Q: The target is ribosomal protein L22e from Pucciniales, and the binder is a 64-residue minibinder.
Target sequence: MTSKAAVSHKFFVDFKKPASDGVFDGPAFEKFLHDRIKVDGRAGQLGDKIKIQSEGVHKLSVSSTIPFSKRYLKYLTKKFLKKHQIRNYIRVIASSKNTYELRYFLVDEPDAEEEDDA
Starting binder sequence: DRIARYLRSMLRNFVVLRKFKSLAAMRRFIERQIREYRGGREELSPEDRALVERLMREAEALLQ

Predicted starting complex, target first:
């Protein structure tokens, strides 16, 4: 294990399903993230602090050596979905600790959002 | 019929935005959504196949 270069945070966005259907544009999303993530108050200047990498054709990762929250990634992902007018049909789901998955909304009662009393 | 209403709304949006590359891609999408709603079954029932055809016709009408 290499110490240092010191990735403090690494998060994934898995967009396999909508991308394979042609609904979600992974390359455009990668560029959107590059252009919108702010470092030292400046968007689009990630330097060596934020690295966005495609992980195959259906997922990307965001690695950071500076403070970068999973919630900020969710916010930007939702903003991208809204910009492309598909937000009402694609949900950003926390599929694991460090991963969001884009899934179609199939039921009005989501798995985790509407629990009375589990 | 929740799945039918949901798919109709989604398809209207995706067709207007020109998200599908072909009618075949659109049909595969619809079929997959129904299968997932039915718990991942391999075969569509005759009723679900009729729903697919109805949704295809409605979506094609939007492209005219």
């Amino acid at each position: 294990m290499t110490s240092k270069a010191a990735v403090s945070h690494k998060f994934f966005v898995d967009f396999k399903k909508p991308a394979s259907d042609g609904v979600f544009d992974g390359p455009a999303f990668e560029k959107f993230l590059h252009d919108r993530i702010k470092v030292d108050g400046r968007a689009g200047q990630l330097g060596d602090k934020i690295k966005i990498q495609s992980e195959g054709v259906h997922k990307l990762s965001v690695s950071s050596t500076i403070p970068f929250s999973k919630r900020y990634l969710k916010y930007l992902t939702k903003k991208f979905l809204k910009k492309h007018q598909i937000r009402n049909y694609i949900r950003v789901i926390a599929s694991s600790k460090n991963t969001y998955e884009l899934r179609y909304f199939l039921v009005d009662e989501p798995d985790a959002e509407e629990e009375d009393d589990a | 019929d929740r799945i039918a209403r949901y798919l109709r709304s989604m398809l209207r949006n995706f067709v207007v935005l020109r998200k599908f590359k072909s009618l075949a891609a659109m049909r595969r999408f619809i079929e997959r959504q129904i299968r997932e709603y039915r718990g991942g079954r391999e075969e569509l029932s005759p009723e679900d196949r009729a729903l697919v055809e109805r949704l295809m016709r409605e979506a094609e009408a939007l492209l005219q």
What is the status of the structures and outcomes discussed here?

A: All of them are computed: structures, contacts and binding effects are inferences from modelling, and none has been measured.

Q: The first round makes one mutation, Y37E, in the binder's helix 2. What happens?

A: Predicted affinity holds about level, so the reference keeps Y37. In the reference, Y37 only grazes the target's L106 and V107. E37 still grazes L106 but no longer reaches V107, and the binder's M10, over on helix 1, stops packing against the target's Y104. The likely reason for so small an effect is that Y37 has little contact to lose.

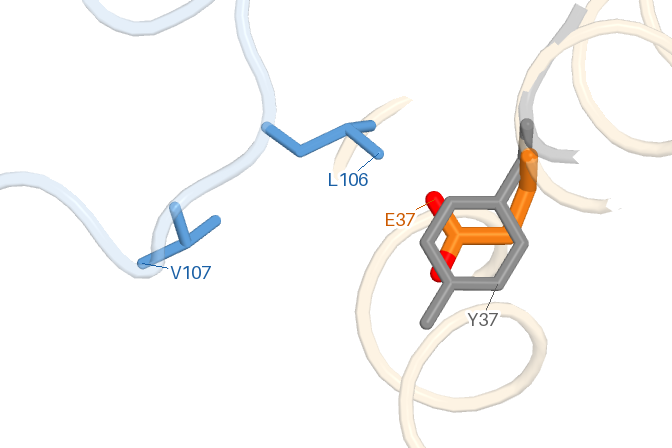
Close-up of Y37E, with the old side chain in gray, the new one in orange and the target's L106 and V107 in blue. The close-ups each come from a single predicted structure, whose polar contacts are dashed; some don't hold up in repeat predictions, and the text doesn't count them.

Q: Still on helix 2, the next round is R32I. What does the binder's R32 do, and what follows from the change?

A: Predicted affinity falls, and R32 stays. This arginine forms a salt bridge with the target's D21, pairing a positive charge with a negative one. Isoleucine has no charge, so it cannot make that pair, which probably accounts for the loss. The variant's modelled placement is too uncertain to say what I32 touches instead.

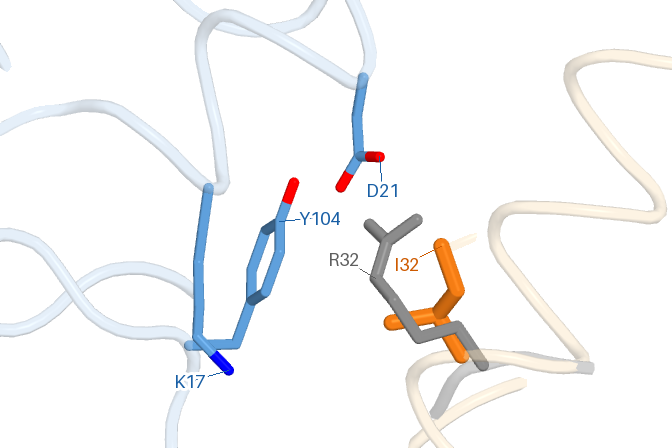
Close-up of R32I beside the target's K17, D21 and Y104.

Q: Position 37 comes up again, this time as Y37F. How does removing only the hydroxyl turn out?

A: There is no real change in predicted affinity, and Y37 remains in the reference. F37 loses even the light touch on the target's L106 and V107, and has no steady contact with the target at all. This fits the Y37E result: in this version of the binder, the side chain at 37 seems to contribute little.

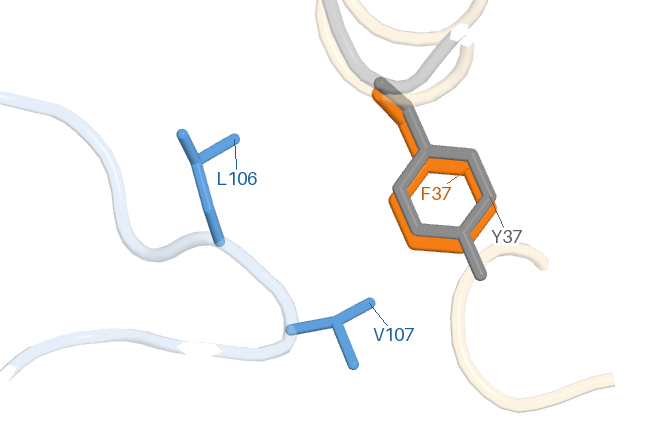
Close-up of Y37F near the target's L106 and V107.

Q: Moving to helix 1, the round is N13L. What is N13's role, and how does leucine fare?

A: Leucine lowers predicted affinity, so N13 is kept. The N13 side chain hydrogen-bonds to the backbone of the target's Q85 and also packs against the target's Y89. Leucine is about the same size but greasy, and it cannot make that hydrogen bond, which is a plausible cause of the drop. Its own contacts can't be read, because the variant's pose isn't reliable.

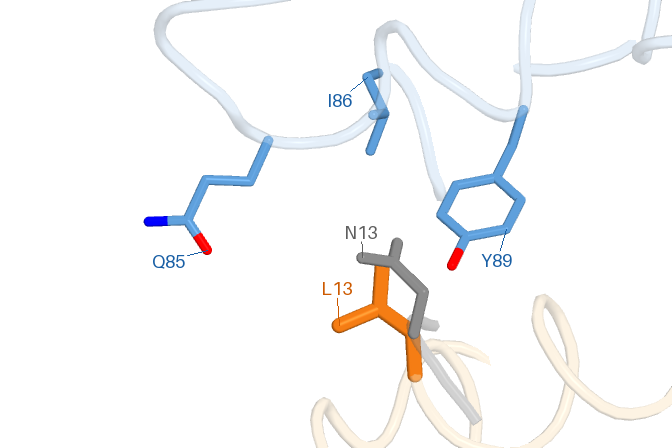
Close-up of N13L with the target's Q85, I86 and Y89.

Q: The next round combines three mutations, I3T/Q33R/Y37E: one on helix 1 and two on helix 2. What is the result?

A: Predicted affinity rises, and all three are carried into the reference. T3 lightly touches the target's V107, where I3 had no steady contact. R33 keeps Q33's packing on the target's Y104 and adds a side-chain hydrogen bond to the backbone of F105. E37 now packs on L106 and V107 and hydrogen-bonds to the backbone of V107. The binder's Y6 gains packing on Y89 but gives up L106. The extra polar contacts may explain the gain, but it can't be divided among the three. Y37E alone was neutral in its earlier setting.

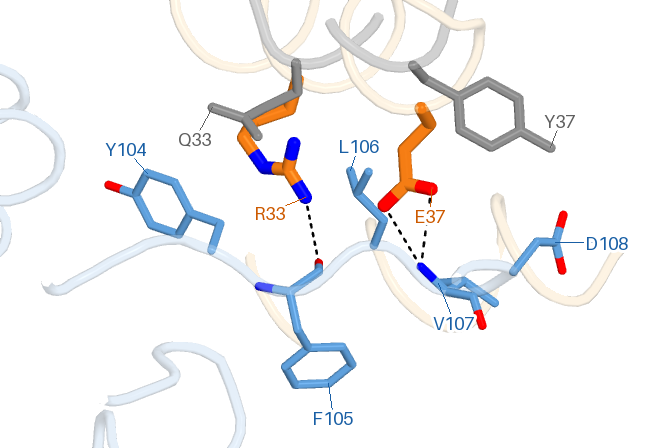
Close-up of Y37E and Q33R with the target's Y104, F105, L106, V107 and D108.

Q: From that reference, the round is F14A on helix 1. What does F14 hold, and what does alanine do?

A: Predicted affinity falls sharply, and F14 stays. Its ring packs against four target residues: V23, I86, Y89 and Y104. Alanine is far too small to cover that surface, which is the probable reason for the loss. No trustworthy pose comes with the variant, so any contacts A14 might make remain unknown.

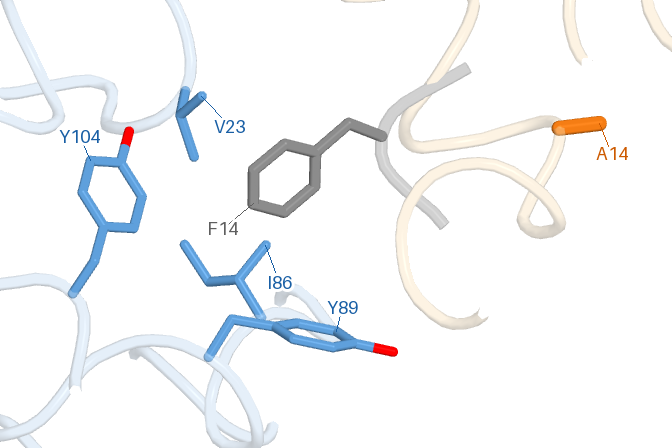
Close-up of F14A, laid onto the earlier design's pose, with the target's V23, I86, Y89 and Y104.

Q: Another three-part round follows: Y6L/L17I on helix 1 and E37F on helix 2. How does the set do?

A: Predicted affinity drops, and none of the three is kept. Y6 packs on the target's Y89, F105 and V107, and its side chain hydrogen-bonds to the backbone of F105. L6 still packs on F105 and V107, and adds L106, but loses Y89 and the hydrogen bond. I17 keeps L17's packing on Q85. F37 packs only on L106, without E37's hydrogen bond. Elsewhere, the binder's R2 loses its salt bridge with D108, while R33 trades its hydrogen bond to F105 for a salt bridge with D21. Lost polar contacts are a likely factor, but the round doesn't show which mutation does the harm.

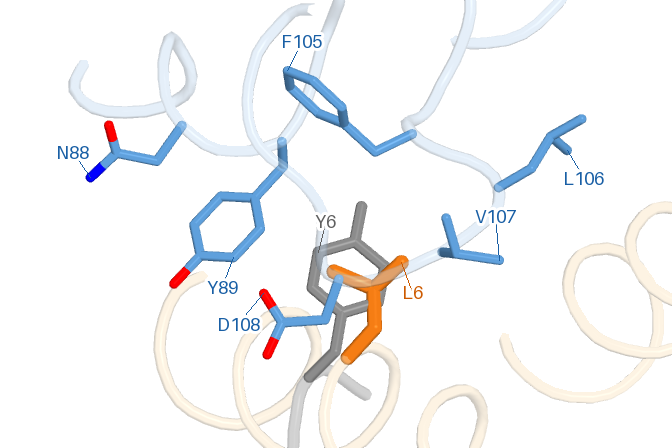
Close-up of Y6L with the target's N88, Y89, F105, L106, V107 and D108.

Q: The loop after helix 1 is next, with K19R. Both residues are positively charged, so what differs?

A: Predicted affinity falls, and K19 is retained. The lysine side chain hydrogen-bonds to the backbone of the target's V23 and packs on the same residue. Arginine still packs on V23, but its hydrogen bond goes to the backbone of H84 instead. With charge unchanged, the bulkier arginine head group probably suits this spot less well.

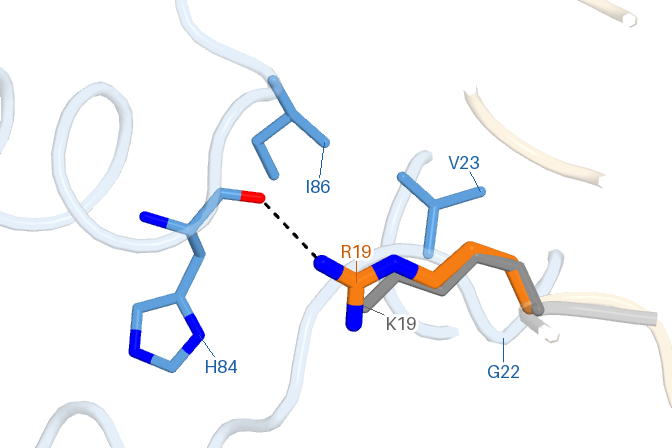
Close-up of K19R with the target's G22, V23, H84 and I86.

Q: Y6I tests position 6 by itself. What happens when tyrosine becomes isoleucine?

A: The result is a fall in predicted affinity, so Y6 stays. I6 packs on the target's L106 and D108, giving up Y89, F105, V107 and the hydrogen bond to the F105 backbone. The disturbance spreads to helix 2, where R33 loses its hydrogen bond to F105, and E37 loses its packing on L106 and its hydrogen bond to V107. Isoleucine has neither an aromatic ring nor a hydroxyl, and that probably underlies the loss.

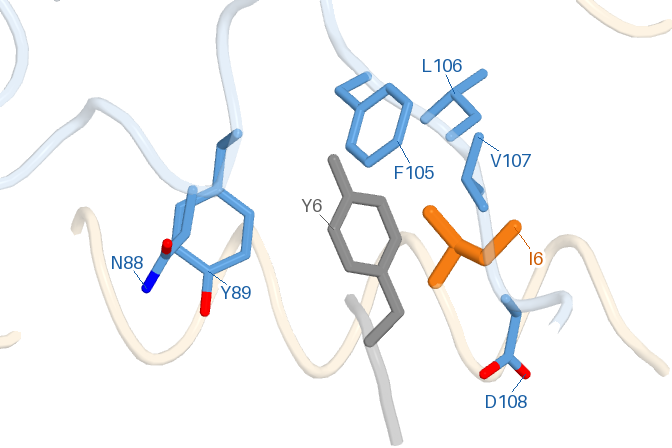
Close-up of Y6I with the target's N88, Y89, F105, L106, V107 and D108.

Q: Position 14 returns as F14V, a larger replacement than alanine. How does valine do?

A: Predicted affinity falls by a large margin again, and F14 remains. Valine is greasy, but it is smaller than phenylalanine and has no ring to set against the target's V23, I86, Y89 and Y104. Together with F14A, this suggests that the site needs bulk as well as greasiness. The pose is too uncertain to list V14's contacts.

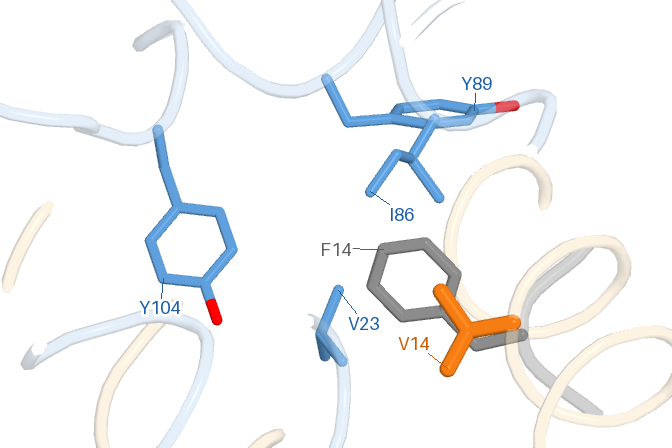
Close-up of F14V with the target's V23, I86, Y89 and Y104.

Q: Now N13L comes back alongside two helix 2 mutations, as N13L/F29H/E36S. What does the combination do?

A: It causes a large drop in predicted affinity, and the reference is unchanged. N13 supplies the hydrogen bond to the Q85 backbone and packing on Y89, F29 packs on the target's D21 and Y104, and E36 forms a salt bridge with the target's K17. No replacement has a dependable pose. N13L was already unfavorable alone in the starting design, so it may well contribute, but the shares of F29H and E36S can't be separated here.

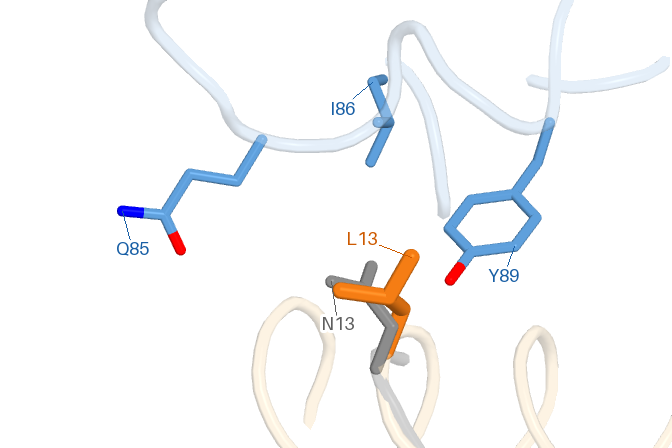
Close-up of N13L, laid onto the earlier design's pose, with the target's Q85, I86 and Y89.

Q: The next set is F14V/R33K/E36N. What does it add to the picture?

A: Very little, since predicted affinity falls far and nothing is adopted. F14V alone already gave a large drop from this same reference, so it is enough to account for a bad result. R33 packs on Y104 and hydrogen-bonds to the F105 backbone, and E36 pairs with the target's K17. With no reliable pose for the variant, the effects of R33K and E36N stay hidden.

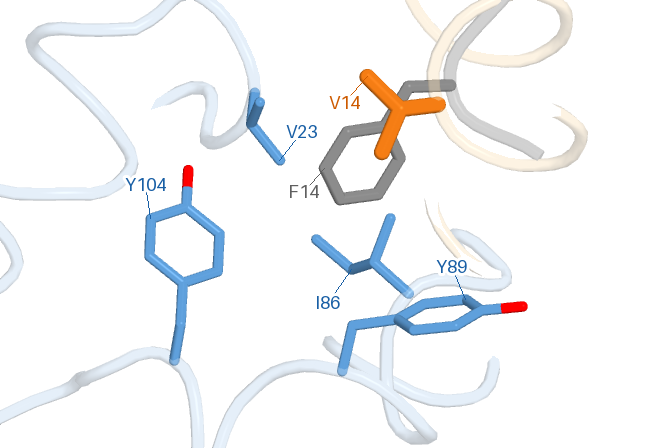
Close-up of F14V, laid onto the earlier design's pose, with the target's V23, I86, Y89 and Y104.

Q: Position 13 gets a different replacement in N13H. How does histidine compare with asparagine?

A: Predicted affinity rises, and H13 joins the reference. Histidine makes the same listed contacts as asparagine: a side-chain hydrogen bond to the Q85 backbone and packing on Y89. R33 loses its hydrogen bond to the F105 backbone, so the contact list alone doesn't explain the gain. One possibility is that histidine's aromatic ring suits Y89 better while keeping the polar contact that leucine cannot make.

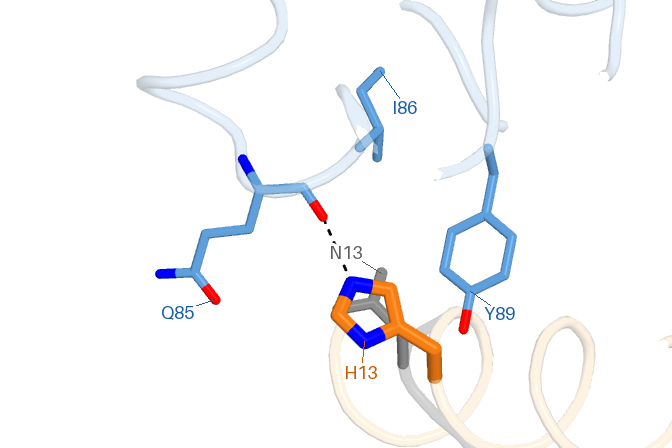
Close-up of N13H with the target's Q85, I86 and Y89.

Q: With H13 in place, the round is Y6F/R28D/E37R. What becomes of these positions?

A: Predicted affinity falls, and all three are dropped. F6 keeps packing on Y89 and F105 and picks up D108, but loses V107 and the hydrogen bond to the F105 backbone. Position 28 has no steady target contact before or after. R37 only grazes L106 and V107, where E37 packed and hydrogen-bonded. R33 gains a salt bridge with D21, which doesn't rescue the set. The missing hydrogen bonds at 6 and 37 are plausible causes, though the blame can't be assigned.

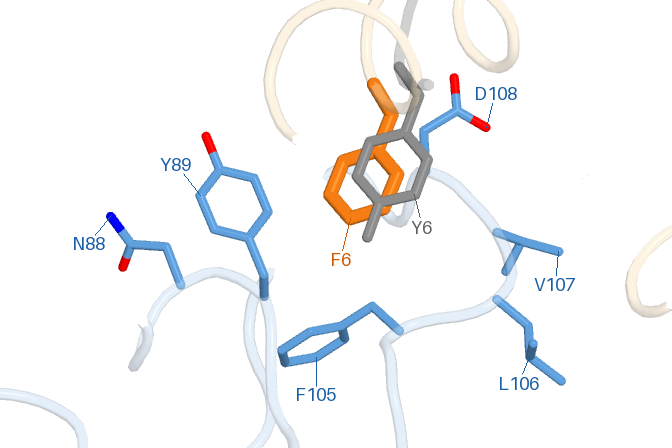
Close-up of Y6F with the target's N88, Y89, F105, L106, V107 and D108.

Q: E37D keeps the negative charge and shortens the side chain. What is the effect?

A: Predicted affinity falls a long way, so E37 stays. D37 merely brushes L106 and V107 and loses the hydrogen bond to the V107 backbone. R33 again gains a salt bridge with D21, without making up the difference. Since the charge is the same, the shorter reach of aspartate is the likely problem, although the size of the fall is more than these contacts would suggest.

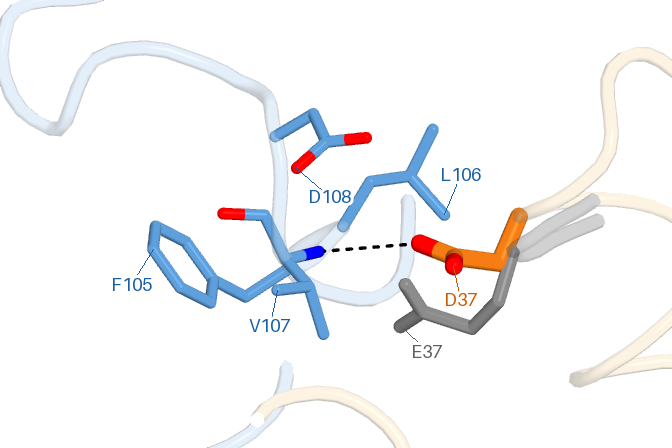
Close-up of E37D with the target's F105, L106, V107 and D108.

Q: E36S appeared earlier within a set, and this round tests it alone. What happens without E36?

A: Predicted affinity rises, and S36 enters the reference. The salt bridge with the target's K17 disappears, S36 just touches L106, and Y6 adds packing on L106. Losing a charge pair would normally look like a cost, so the contacts don't clearly explain the gain. The salt bridge is apparently not worth much in this setting.

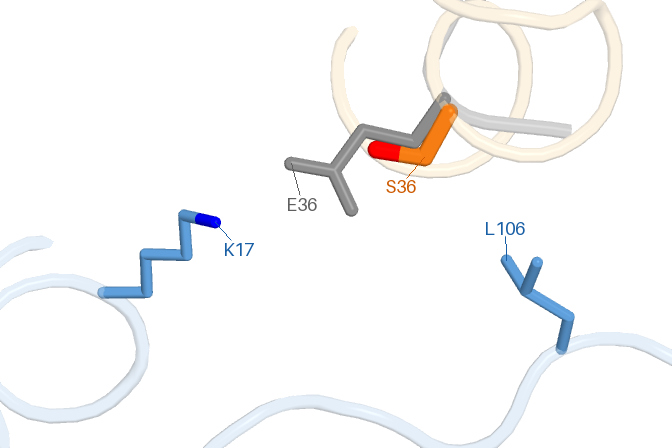
Close-up of E36S with the target's K17 and L106.

Q: Next is Y6M/M10F/R33F, spanning both helices. How does this more hydrophobic set fare?

A: Predicted affinity falls heavily, and the reference stands. Before the change, Y6 packs on Y89, F105, L106 and V107 and hydrogen-bonds to the F105 backbone, M10 packs on Y89 and Y104, and R33 packs on Y104. The new contacts can't be read with confidence. Methionine cannot replace tyrosine's hydroxyl, which may matter, but the three effects remain tangled.

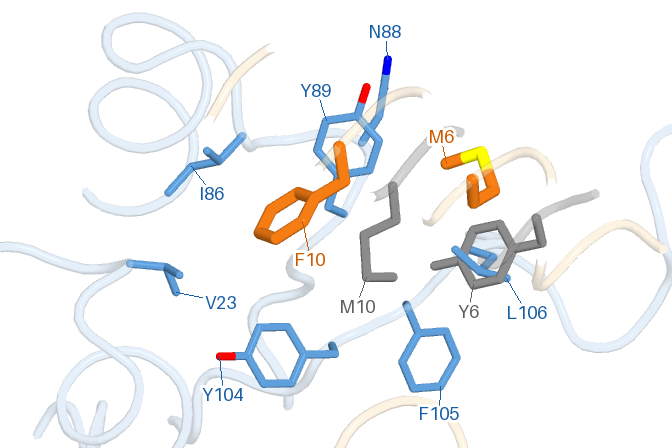
Close-up of Y6M and M10F with the target's V23, I86, N88, Y89, Y104, F105 and L106.

Q: F29I isolates position 29 on helix 2. What does isoleucine do there?

A: It brings a large fall in predicted affinity, and F29 is kept. F29 packs on the target's D21 and Y104. Isoleucine is also greasy but lacks the aromatic ring, which probably matters beside Y104. The variant has no pose firm enough to show where I29 would go.

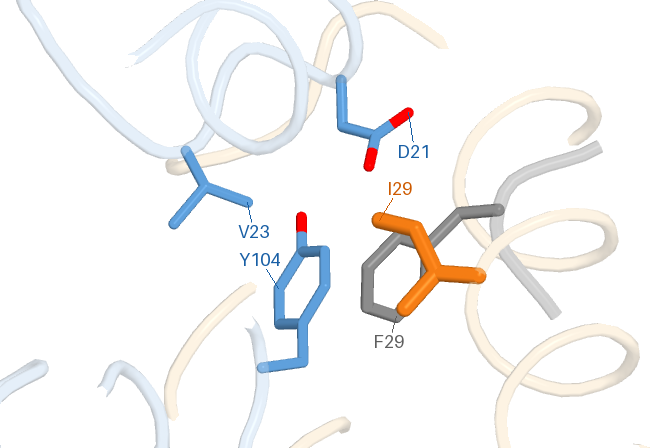
Close-up of F29I with the target's D21, V23 and Y104.

Q: Which design is best overall, and how does it differ from the start?

A: The best is the reference left after E36S. It carries I3T, N13H, Q33R, E36S and Y37E, and its predicted affinity is far above that of the starting design, with a confidently modelled interface.
Final binder sequence: DRTARYLRSMLRHFVVLRKFKSLAAMRRFIERRIRSERGGREELSPEDRALVERLMREAEALLQ

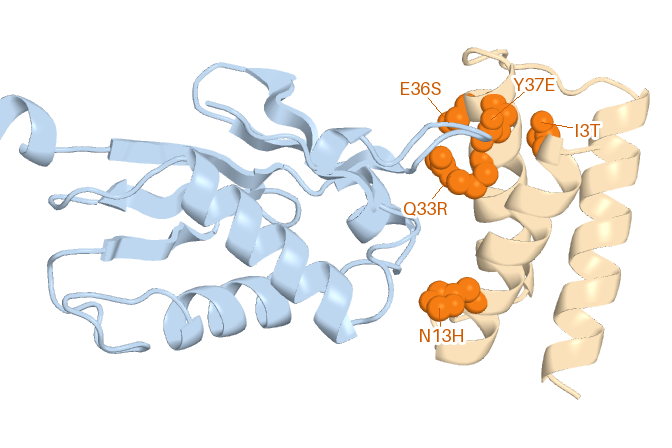
The whole final complex, with the target in pale blue, the binder in pale orange and the side chains changed by I3T, N13H, Q33R, E36S and Y37E as orange spheres.

Q: What, then, does this target want from a binder?

A: The predictions favor large aromatic side chains at the center. F14 covers V23, I86, Y89 and Y104, and both smaller replacements are strongly disfavored. F29, against D21 and Y104, also does far better than isoleucine.

Around that core, they favor side chains that pack and hydrogen-bond to the target's backbone. Y6 does this at F105: isoleucine is worse alone, and leucine, phenylalanine and methionine appear only in losing sets. Position 13 wants a polar group that reaches Q85, with histidine ahead of asparagine and leucine disfavored. K19 is preferred to arginine beside V23. E37 is worth keeping in the improved design, where aspartate is much worse, though the starting design was indifferent to tyrosine, phenylalanine or glutamate there.

Charge helps where it meets its opposite: R32 pairs with D21, and losing it is costly. R2 pairs with D108 but is never varied. Not every salt bridge pays, since replacing E36 with serine is favored despite the lost link to K17.

Some lessons stay open. I3T and Q33R arrived together with Y37E, so their separate value is unknown, and M10 and L17 were changed only within sets. The main things to avoid are shrinking F14, removing the ring at 29, and putting purely greasy side chains at 13 or 32.